# Fitting a nanobody to the helix and strand surface of a DUF5678 protein

This site asks a binder to satisfy several kinds of chemistry at once: the charged lysines K18 and K48, the nonpolar side chains of L15, F19 and L35, the aromatic ring of Y44, and the backbone of a strand running from N30 to L35. All belong to the target, a DUF5678 domain-containing protein from a Flavobacteriales bacterium, possibly represented here by a single domain. Every structure and outcome below was computed, and none was measured.

Target sequence: MEKDFEYYLKNKKELKQKFGGSFLIIQNQNILNSLPSFKEAVHYLSSKQGDFLIQEINEEVDSQTTVLSL

Starting nanobody sequence: QVQLVETGGGLVQTGGSLRLSCKASGRTSDILEVGWFRQAPGKERDFVAKILWNIGRATYADSVKGRFTISRDNASNMVYLLMNNLKPEDTAVYYCAASSPGRINSYSAEDYDYWGQGTQVTVSS

Folding the sequences together gives this model.
């Protein structure tokens, strides 16, 4: 979990360039998917098992970070 | 378990246009990115263009920027490659490929898990 947030921080510039304007789903330091909204990200995960980081990717300082355990 | 099928290849003269299509089926919800690669005789597969499946952001190789356009249709699970102003050096077998969860950058063929059969594009002088 902390490793996934560290993965995000380490790659933040590149992730913003590629996935900006979306919600990025990270598990075990891998990108599972990128969805246009938080609701769609949660829906994508509804059939999955485990711990997930959902990271809002935007140009602003106040991006949302959510940890979801299923 | 994603299946990809390319169509739209053919013979065209220099300066002409073609549109390639890639139909995805199976577990398409797990696709992160779809890309087009091409392989000329005696060469390795080279990156052409890619698009993020769910958000539609596209990336192009420098050699095709301004001439090729990748797009997708959410409703039909289709990805398209519109190729304009074709040149003889564009002659190759074109492959559609899909990446599953993985790395940030998928410019290399080894980063893609699912591949179509390929469609031949031949650009005559």

Residues are numbered sequentially along each chain, without an antibody numbering scheme. All substitutions were in the nanobody, and each mutant was made from and compared with the running best, initially the starting design.

## 1. L52S/G102K

L52S/G102K was predicted to weaken binding greatly. In CDR2, L52 had rested against target K18 and F19, while G102 in CDR3 had formed a backbone hydrogen bond with target I31. The mutant had no reliable modelled pose. Serine offers little nonpolar surface, and lysine may have crowded a close approach of backbones, but either substitution could have been responsible.

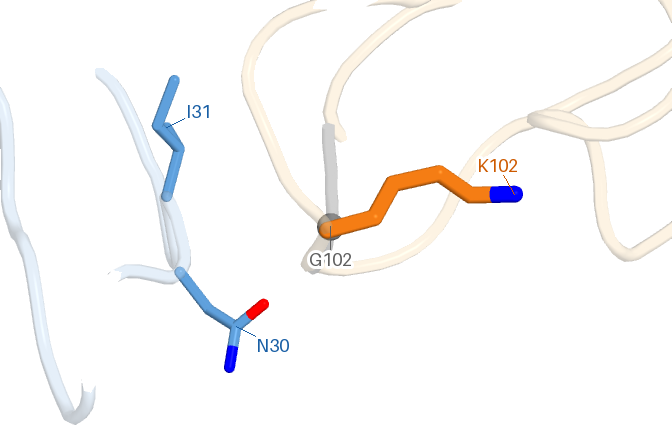
G102K beside target N30 and I31, with the old side chain gray, the new one orange and target residues blue, as in all close-ups. Only one of the repeated predictions is pictured each time, with dashes for its possible hydrogen bonds; a bond that most other predictions lack is treated as absent in the text.

## 2. S29Y/K50Q

S29Y/K50Q was predicted to stabilize the complex and became the running best. In CDR1, S29 had bonded through its backbone to target N33. Tyrosine instead lay against target Y44 and hydrogen-bonded to the backbone of H43 and Y44, while binder I31 picked up a backbone bond to N33.

In CDR2, K50 had placed a positive charge near target K18, which neutral glutamine only grazed. Added aromatic packing and relief of repulsion were both plausible contributors.

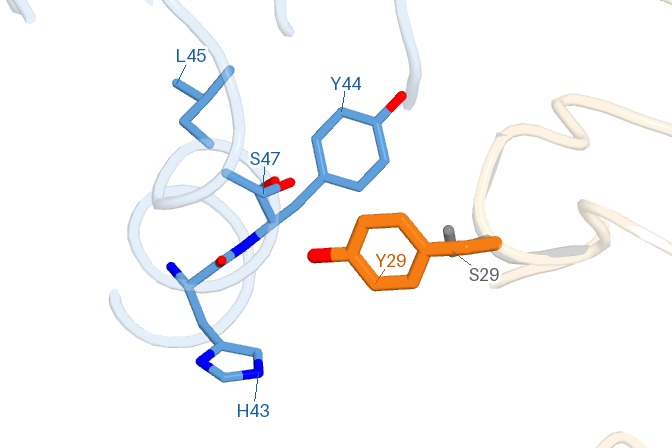
S29Y with target H43, Y44, L45 and S47.

## 3. N54Y

N54Y was expected to be a stronger binder and was carried forward. Asparagine at this CDR2 position had hydrogen-bonded to target N33 and touched L35. Tyrosine gave up the bond but spread across target N33, L35 and Y44. Since this was the only substitution, the gain suggested that covering the patch with a broad ring was worth more than the polar contact.

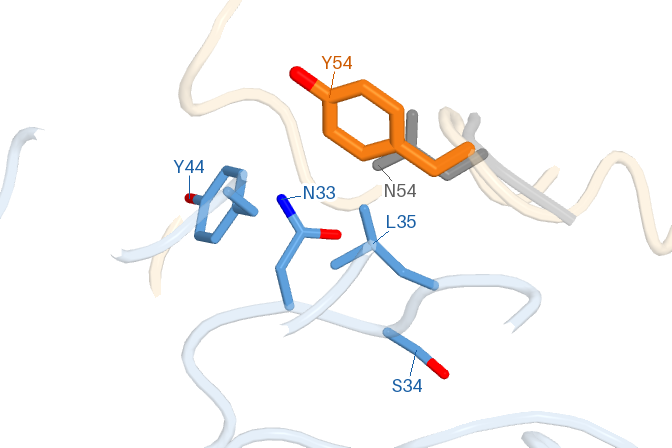
N54Y with target N33, S34, L35 and Y44.

## 4. Y29V/I55V

Y29V/I55V left predicted binding about the same, and the running best stood. V29 lost the tyrosine's hydrogen bond and packing at target Y44, barely reaching it. In CDR2, V55 kept the isoleucine's contacts with target S22, S34 and L35 and added P36. A loss at one position may have offset a gain at the other, or both effects may have been small.

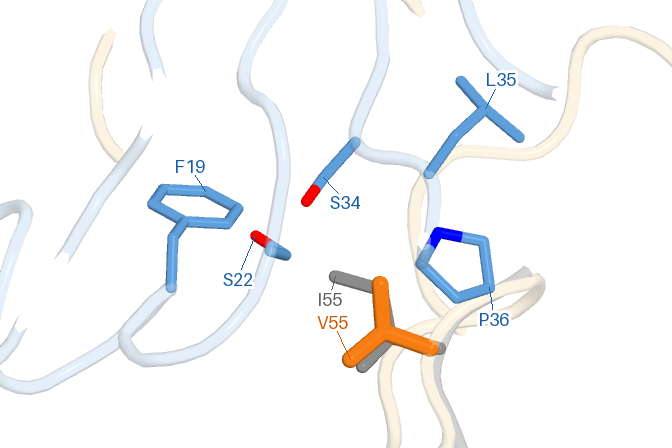
I55V with target F19, S22, S34, L35 and P36.

## 5. R103Y

R103Y was predicted to destabilize the complex severely, and no dependable pose emerged. In CDR3, R103 had hydrogen-bonded to target K18 through its backbone, which tyrosine could in principle also do. The contacts therefore did not explain the result, though an effect on loop shape was possible.

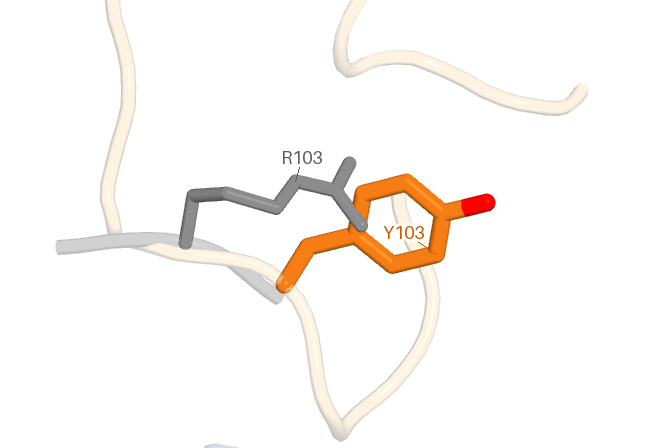
R103Y laid onto the earlier design's pose, with no target residue near enough to draw.

## 6. I104H/N105K

I104H/N105K was expected to be a far weaker binder and could not be placed with confidence. In CDR3, I104 had nestled against Y7, N11, E14 and L15 on the target's helical surface, with a backbone bond to K18. N105 had only skirted target E14 and K18. Polar histidine may have suited the isoleucine's niche poorly, and lysine may have been repelled by K18, but the effects were not separated.

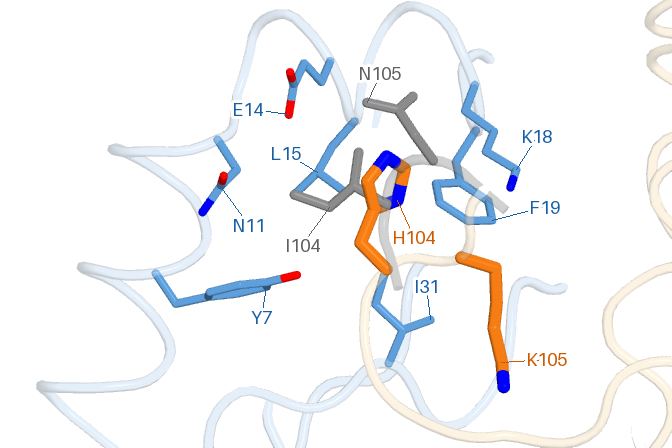
I104H/N105K with target Y7, N11, E14, L15, K18, F19 and I31.

## 7. Q50E/Y54H

With Q50E/Y54H, predicted binding was essentially unchanged, so neither substitution was kept. E50 formed a salt bridge with target K18, which glutamine had hardly touched. The smaller H54 ring kept target L35 but lost N33 and Y44, and binder Y29 lost its bond to the Y44 backbone. The new charge pair may have compensated for the reduced packing.

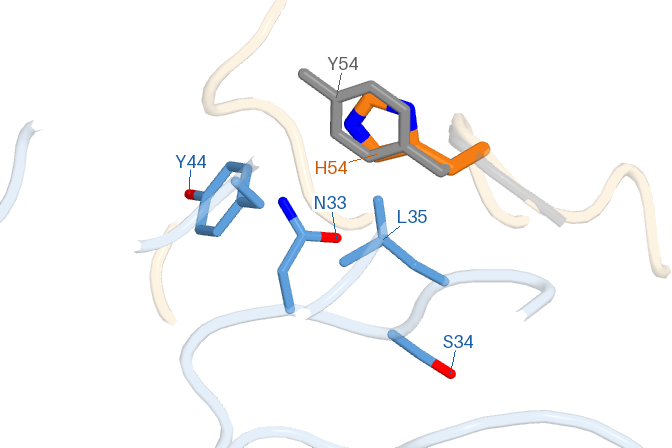
Y54H with target N33, S34, L35 and Y44.

## 8. D30F

D30F was predicted to weaken binding. The CDR1 aspartate had made a hydrogen bond to target Y44 and a salt bridge with K48. Phenylalanine could only lean against K48, apparently a poor exchange for a carboxylate that satisfied both partners.

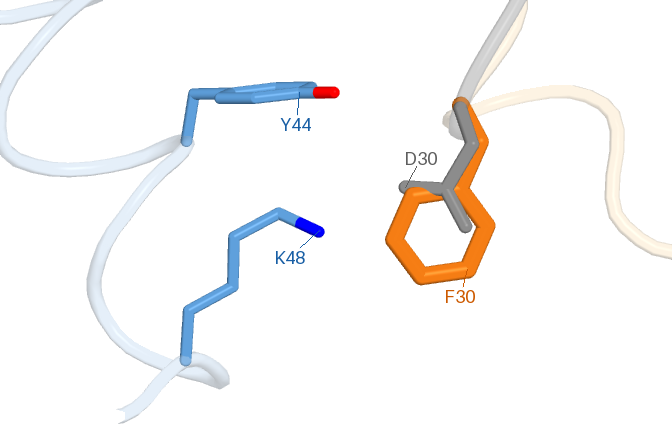
D30F with target Y44 and K48.

## 9. Y29S/Y54R

The predictions had Y29S/Y54R destabilizing the complex. S29 was too short to keep the tyrosine's grip on target Y44. R54 still lay along target L35 and Y44 but lost N33, and the backbone bond from binder I31 to N33 also disappeared. Removing both rings probably left this region less well filled, though their shares of the loss were unknown.

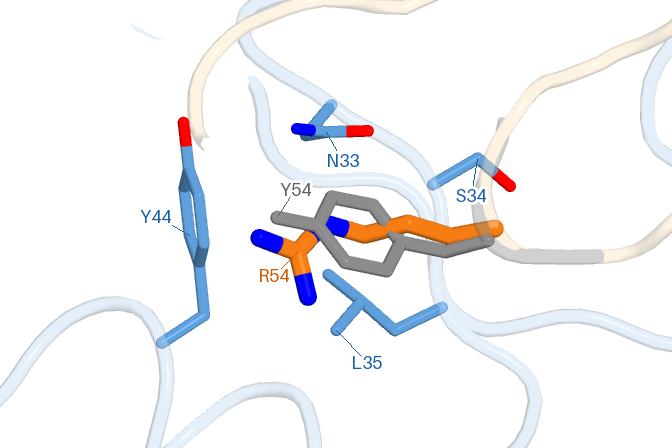
Y54R with target N33, S34, L35 and Y44.

## 10. P101R

P101R was expected to be a weaker binder. The CDR3 proline had only brushed target I31 and L32, whereas arginine packed against target F38, formed a salt bridge with E56 and hydrogen-bonded to Q64. However, the pose shifted, separating binder L32 from target I31, Y54 from target Y44, and I55 from target S34. The new contacts seemed to come at the expense of the established fit.

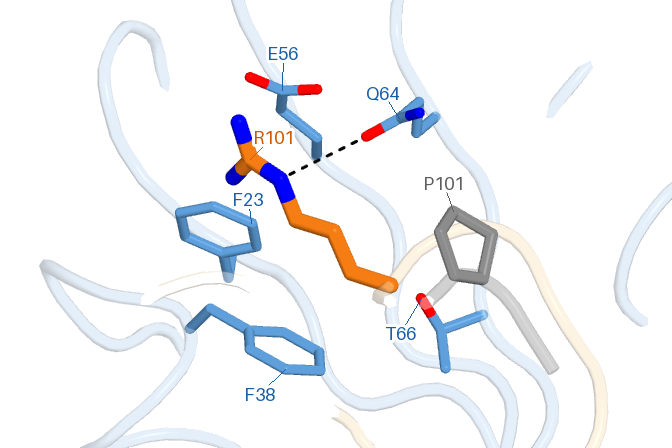
P101R with target F23, F38, E56, Q64 and T66, the old binder laid onto the new pose.

## 11. L32V/I55V

L32V/I55V was predicted to strengthen binding and became the running best. In CDR1, V32 kept the leucine's contact with target N33 but let go of target I31. V55 again added target P36 to its contacts with S22, S34 and L35, and binder N105 gained a backbone bond to target K18. Shorter side chains may have let the loops settle more comfortably, although neither valine was tested alone.

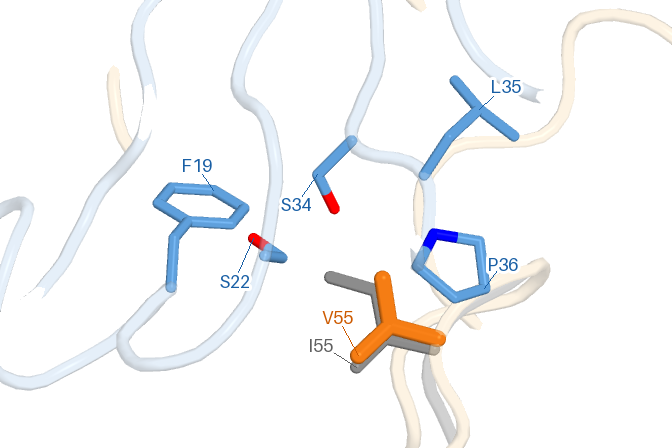
I55V with target F19, S22, S34, L35 and P36.

## 12. Y54Q

Y54Q was predicted to destabilize the complex. Glutamine retained target L35 but lost the ring's contacts with N33 and Y44, and binder Y29 no longer bonded to the Y44 backbone. As with N54Y, the comparison favored tyrosine over an amide, perhaps partly because it helped to position Y29.

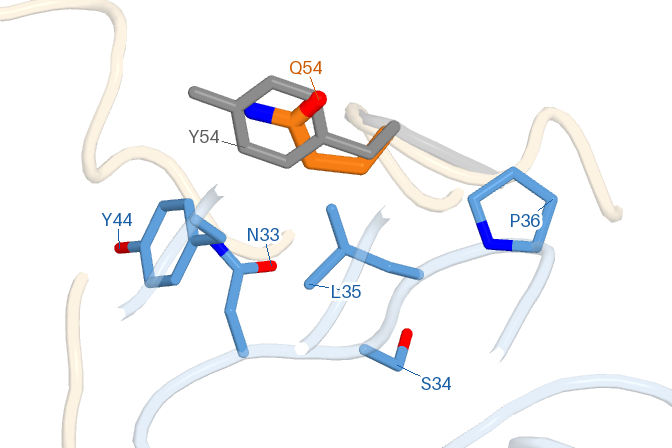
Y54Q with target N33, S34, L35, P36 and Y44.

## 13. D30L/N105D

Weaker binding was predicted for D30L/N105D. Leucine could make neither the hydrogen bond to target Y44 nor the salt bridge with K48, and neighboring Y29 stopped packing against Y44. D105 lost the asparagine's backbone bond to target K18 and found no lasting partner, despite its negative charge. The result agreed with D30F, though either substitution could have contributed.

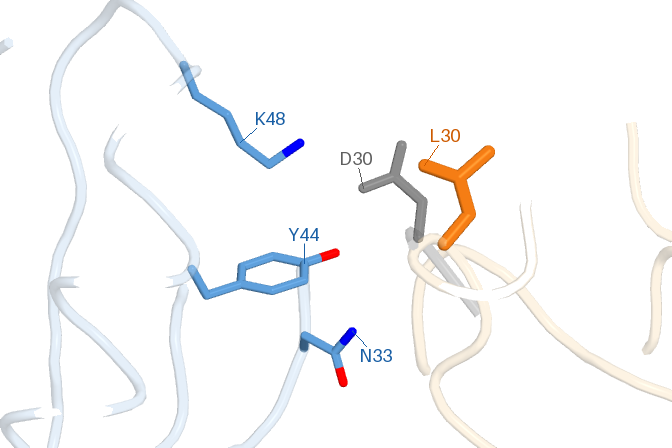
D30L with target N33, Y44 and K48.

## 14. Y29H/D30K

Y29H/D30K was predicted to weaken binding drastically, leaving no trustworthy pose. Binder Y29 and D30 had both engaged target Y44, and D30 had paired with K48. Lysine would turn that attraction into repulsion, while histidine lacks the reach of the tyrosine hydroxyl. Either or both could have unsettled CDR1.

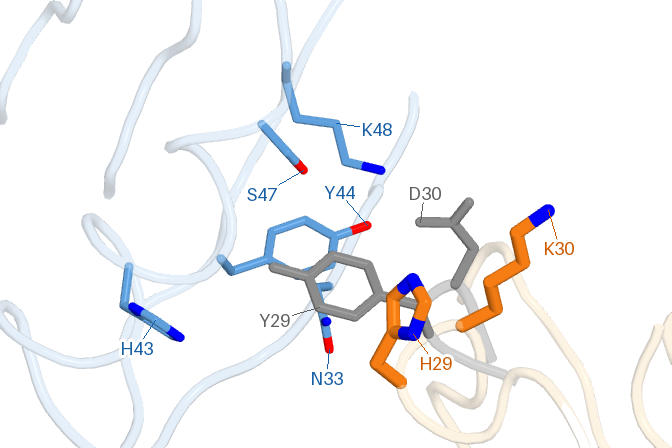
Y29H/D30K with target N33, H43, Y44, S47 and K48.

## 15. Y107P

Y107P was expected to be a weaker binder. This CDR3 tyrosine had lain against target K18, whose long side chain suits an aromatic face. Proline made no persistent target contact, and binder I104 lost touch with target E14, suggesting that the disturbance spread along the loop.

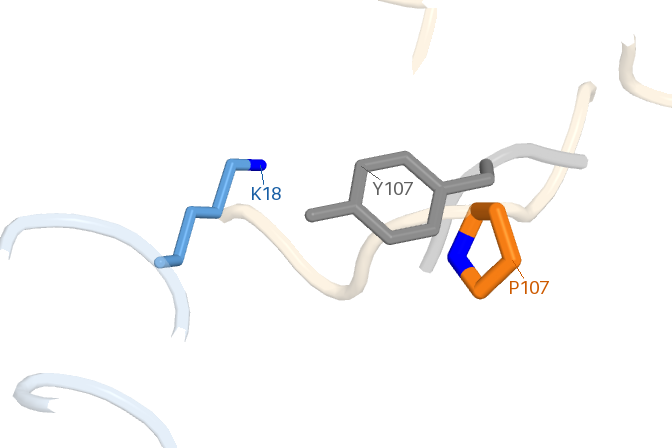
Y107P beside target K18.

## 16. Y29S/Y54N

A large loss of complex stability was predicted for Y29S/Y54N, which restored two starting residues. N54 recovered its hydrogen bond to target N33 and still touched L35, but S29 barely reached N33 or Y44. Both rings had packed against target Y44, and the recovered bond apparently could not make up for their removal.

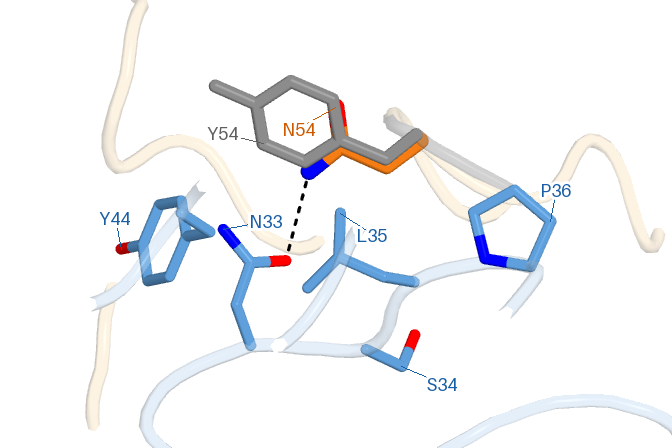
Y54N with target N33, S34, L35, P36 and Y44.

## 17. Y29S/I104V

Y29S/I104V was predicted to weaken binding. S29 bonded to target Y44 through its backbone but lacked the ring's packing, and binder D30 lost its hydrogen bond to Y44. V104 kept target E14, L15 and I31 but fell short of N11. Both substitutions trimmed the contact surface, so neither could be blamed alone.

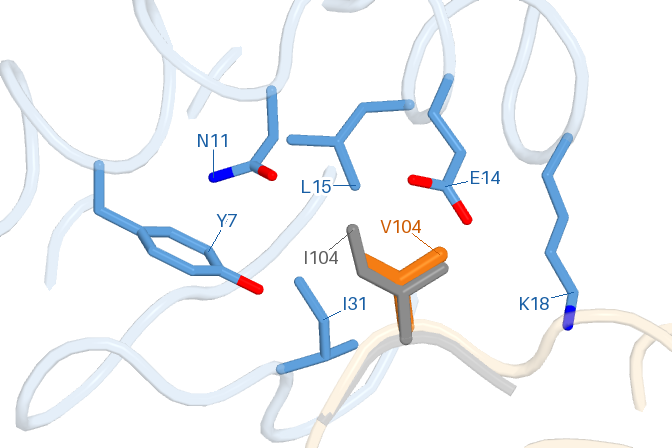
I104V with target Y7, N11, E14, L15, K18 and I31.

## 18. I31A/R57L

I31A/R57L was expected to be a much weaker binder, and its pose was uncertain. In CDR2, R57 had hydrogen-bonded to the backbone of target Q17, K18 and G20, where a helix gives way to a loop. Leucine's side chain cannot donate such bonds. Alanine could in principle keep binder I31's backbone bond to target N33, so the arginine was the likelier loss, although a change in CDR1 shape remained possible.

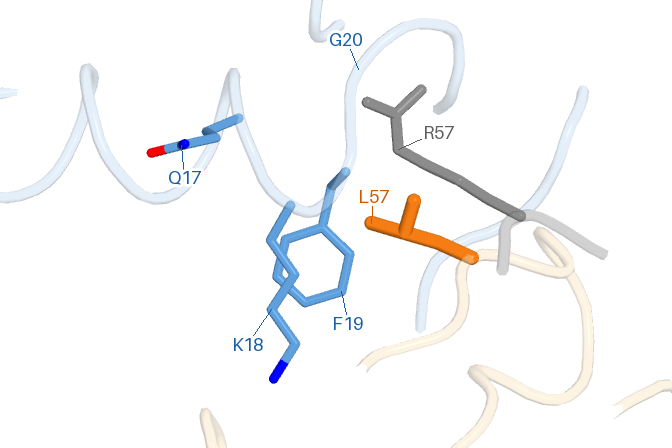
R57L with target Q17, K18, F19 and G20.

## 19. E33Y

E33Y was predicted to destabilize the complex greatly and yielded no convincing pose. The CDR1 glutamate had formed a salt bridge with target K18. Tyrosine removed the countercharge and added bulk around a lysine already surrounded by binder residues, and either change might explain the loss.

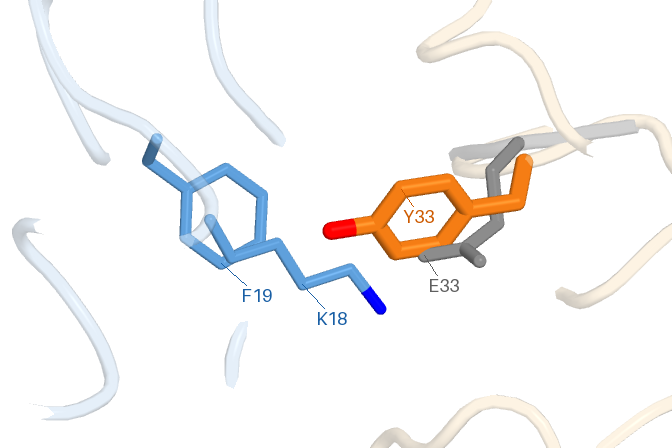
E33Y laid onto the earlier design's pose, near target K18 and F19.

## The best design and what this target wants

The best design was mutant 11, carrying S29Y/L32V/K50Q/N54Y/I55V. It was expected to be a far stronger binder than the starting nanobody, and its interface was modelled with confidence.

Final nanobody sequence: QVQLVETGGGLVQTGGSLRLSCKASGRTYDIVEVGWFRQAPGKERDFVAQILWYVGRATYADSVKGRFTISRDNASNMVYLLMNNLKPEDTAVYYCAASSPGRINSYSAEDYDYWGQGTQVTVSS

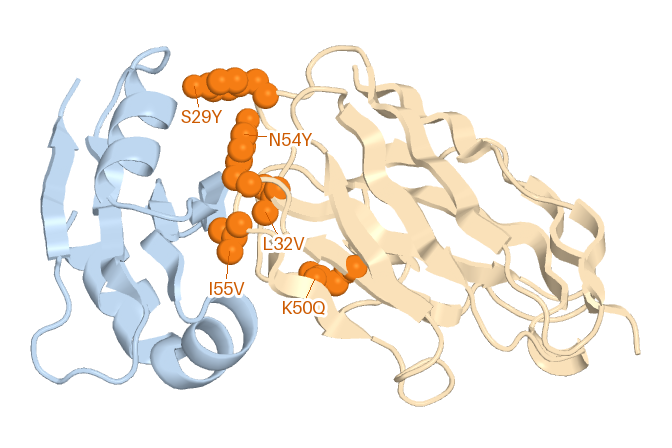
The final complex, with the target pale blue, the binder pale orange and side chains that differ from the start shown as orange spheres.

The predictions favored acidic partners for the target's lysines: binder D30 for K48 and E33 for K18, with Y107 also resting on K18. Binder position 50 accommodated glutamine or glutamate, each tested only alongside another substitution. Around target Y44, the predictions favored tyrosine at binder position 54 and, less conclusively, at 29.

Evidence from paired substitutions supported valines at binder positions 32 and 55 along the target strand, and keeping L52 against target F19, R57 for the backbone at the helix end, G102 against target I31, and I104 on the helical surface.

The predictions argued against nonpolar or positive replacements for the acidic residues, against removing both tyrosines around target Y44, and against disturbing P101, R103 or Y107 in CDR3. Even a new salt bridge accompanied weaker predicted binding when the established pose shifted.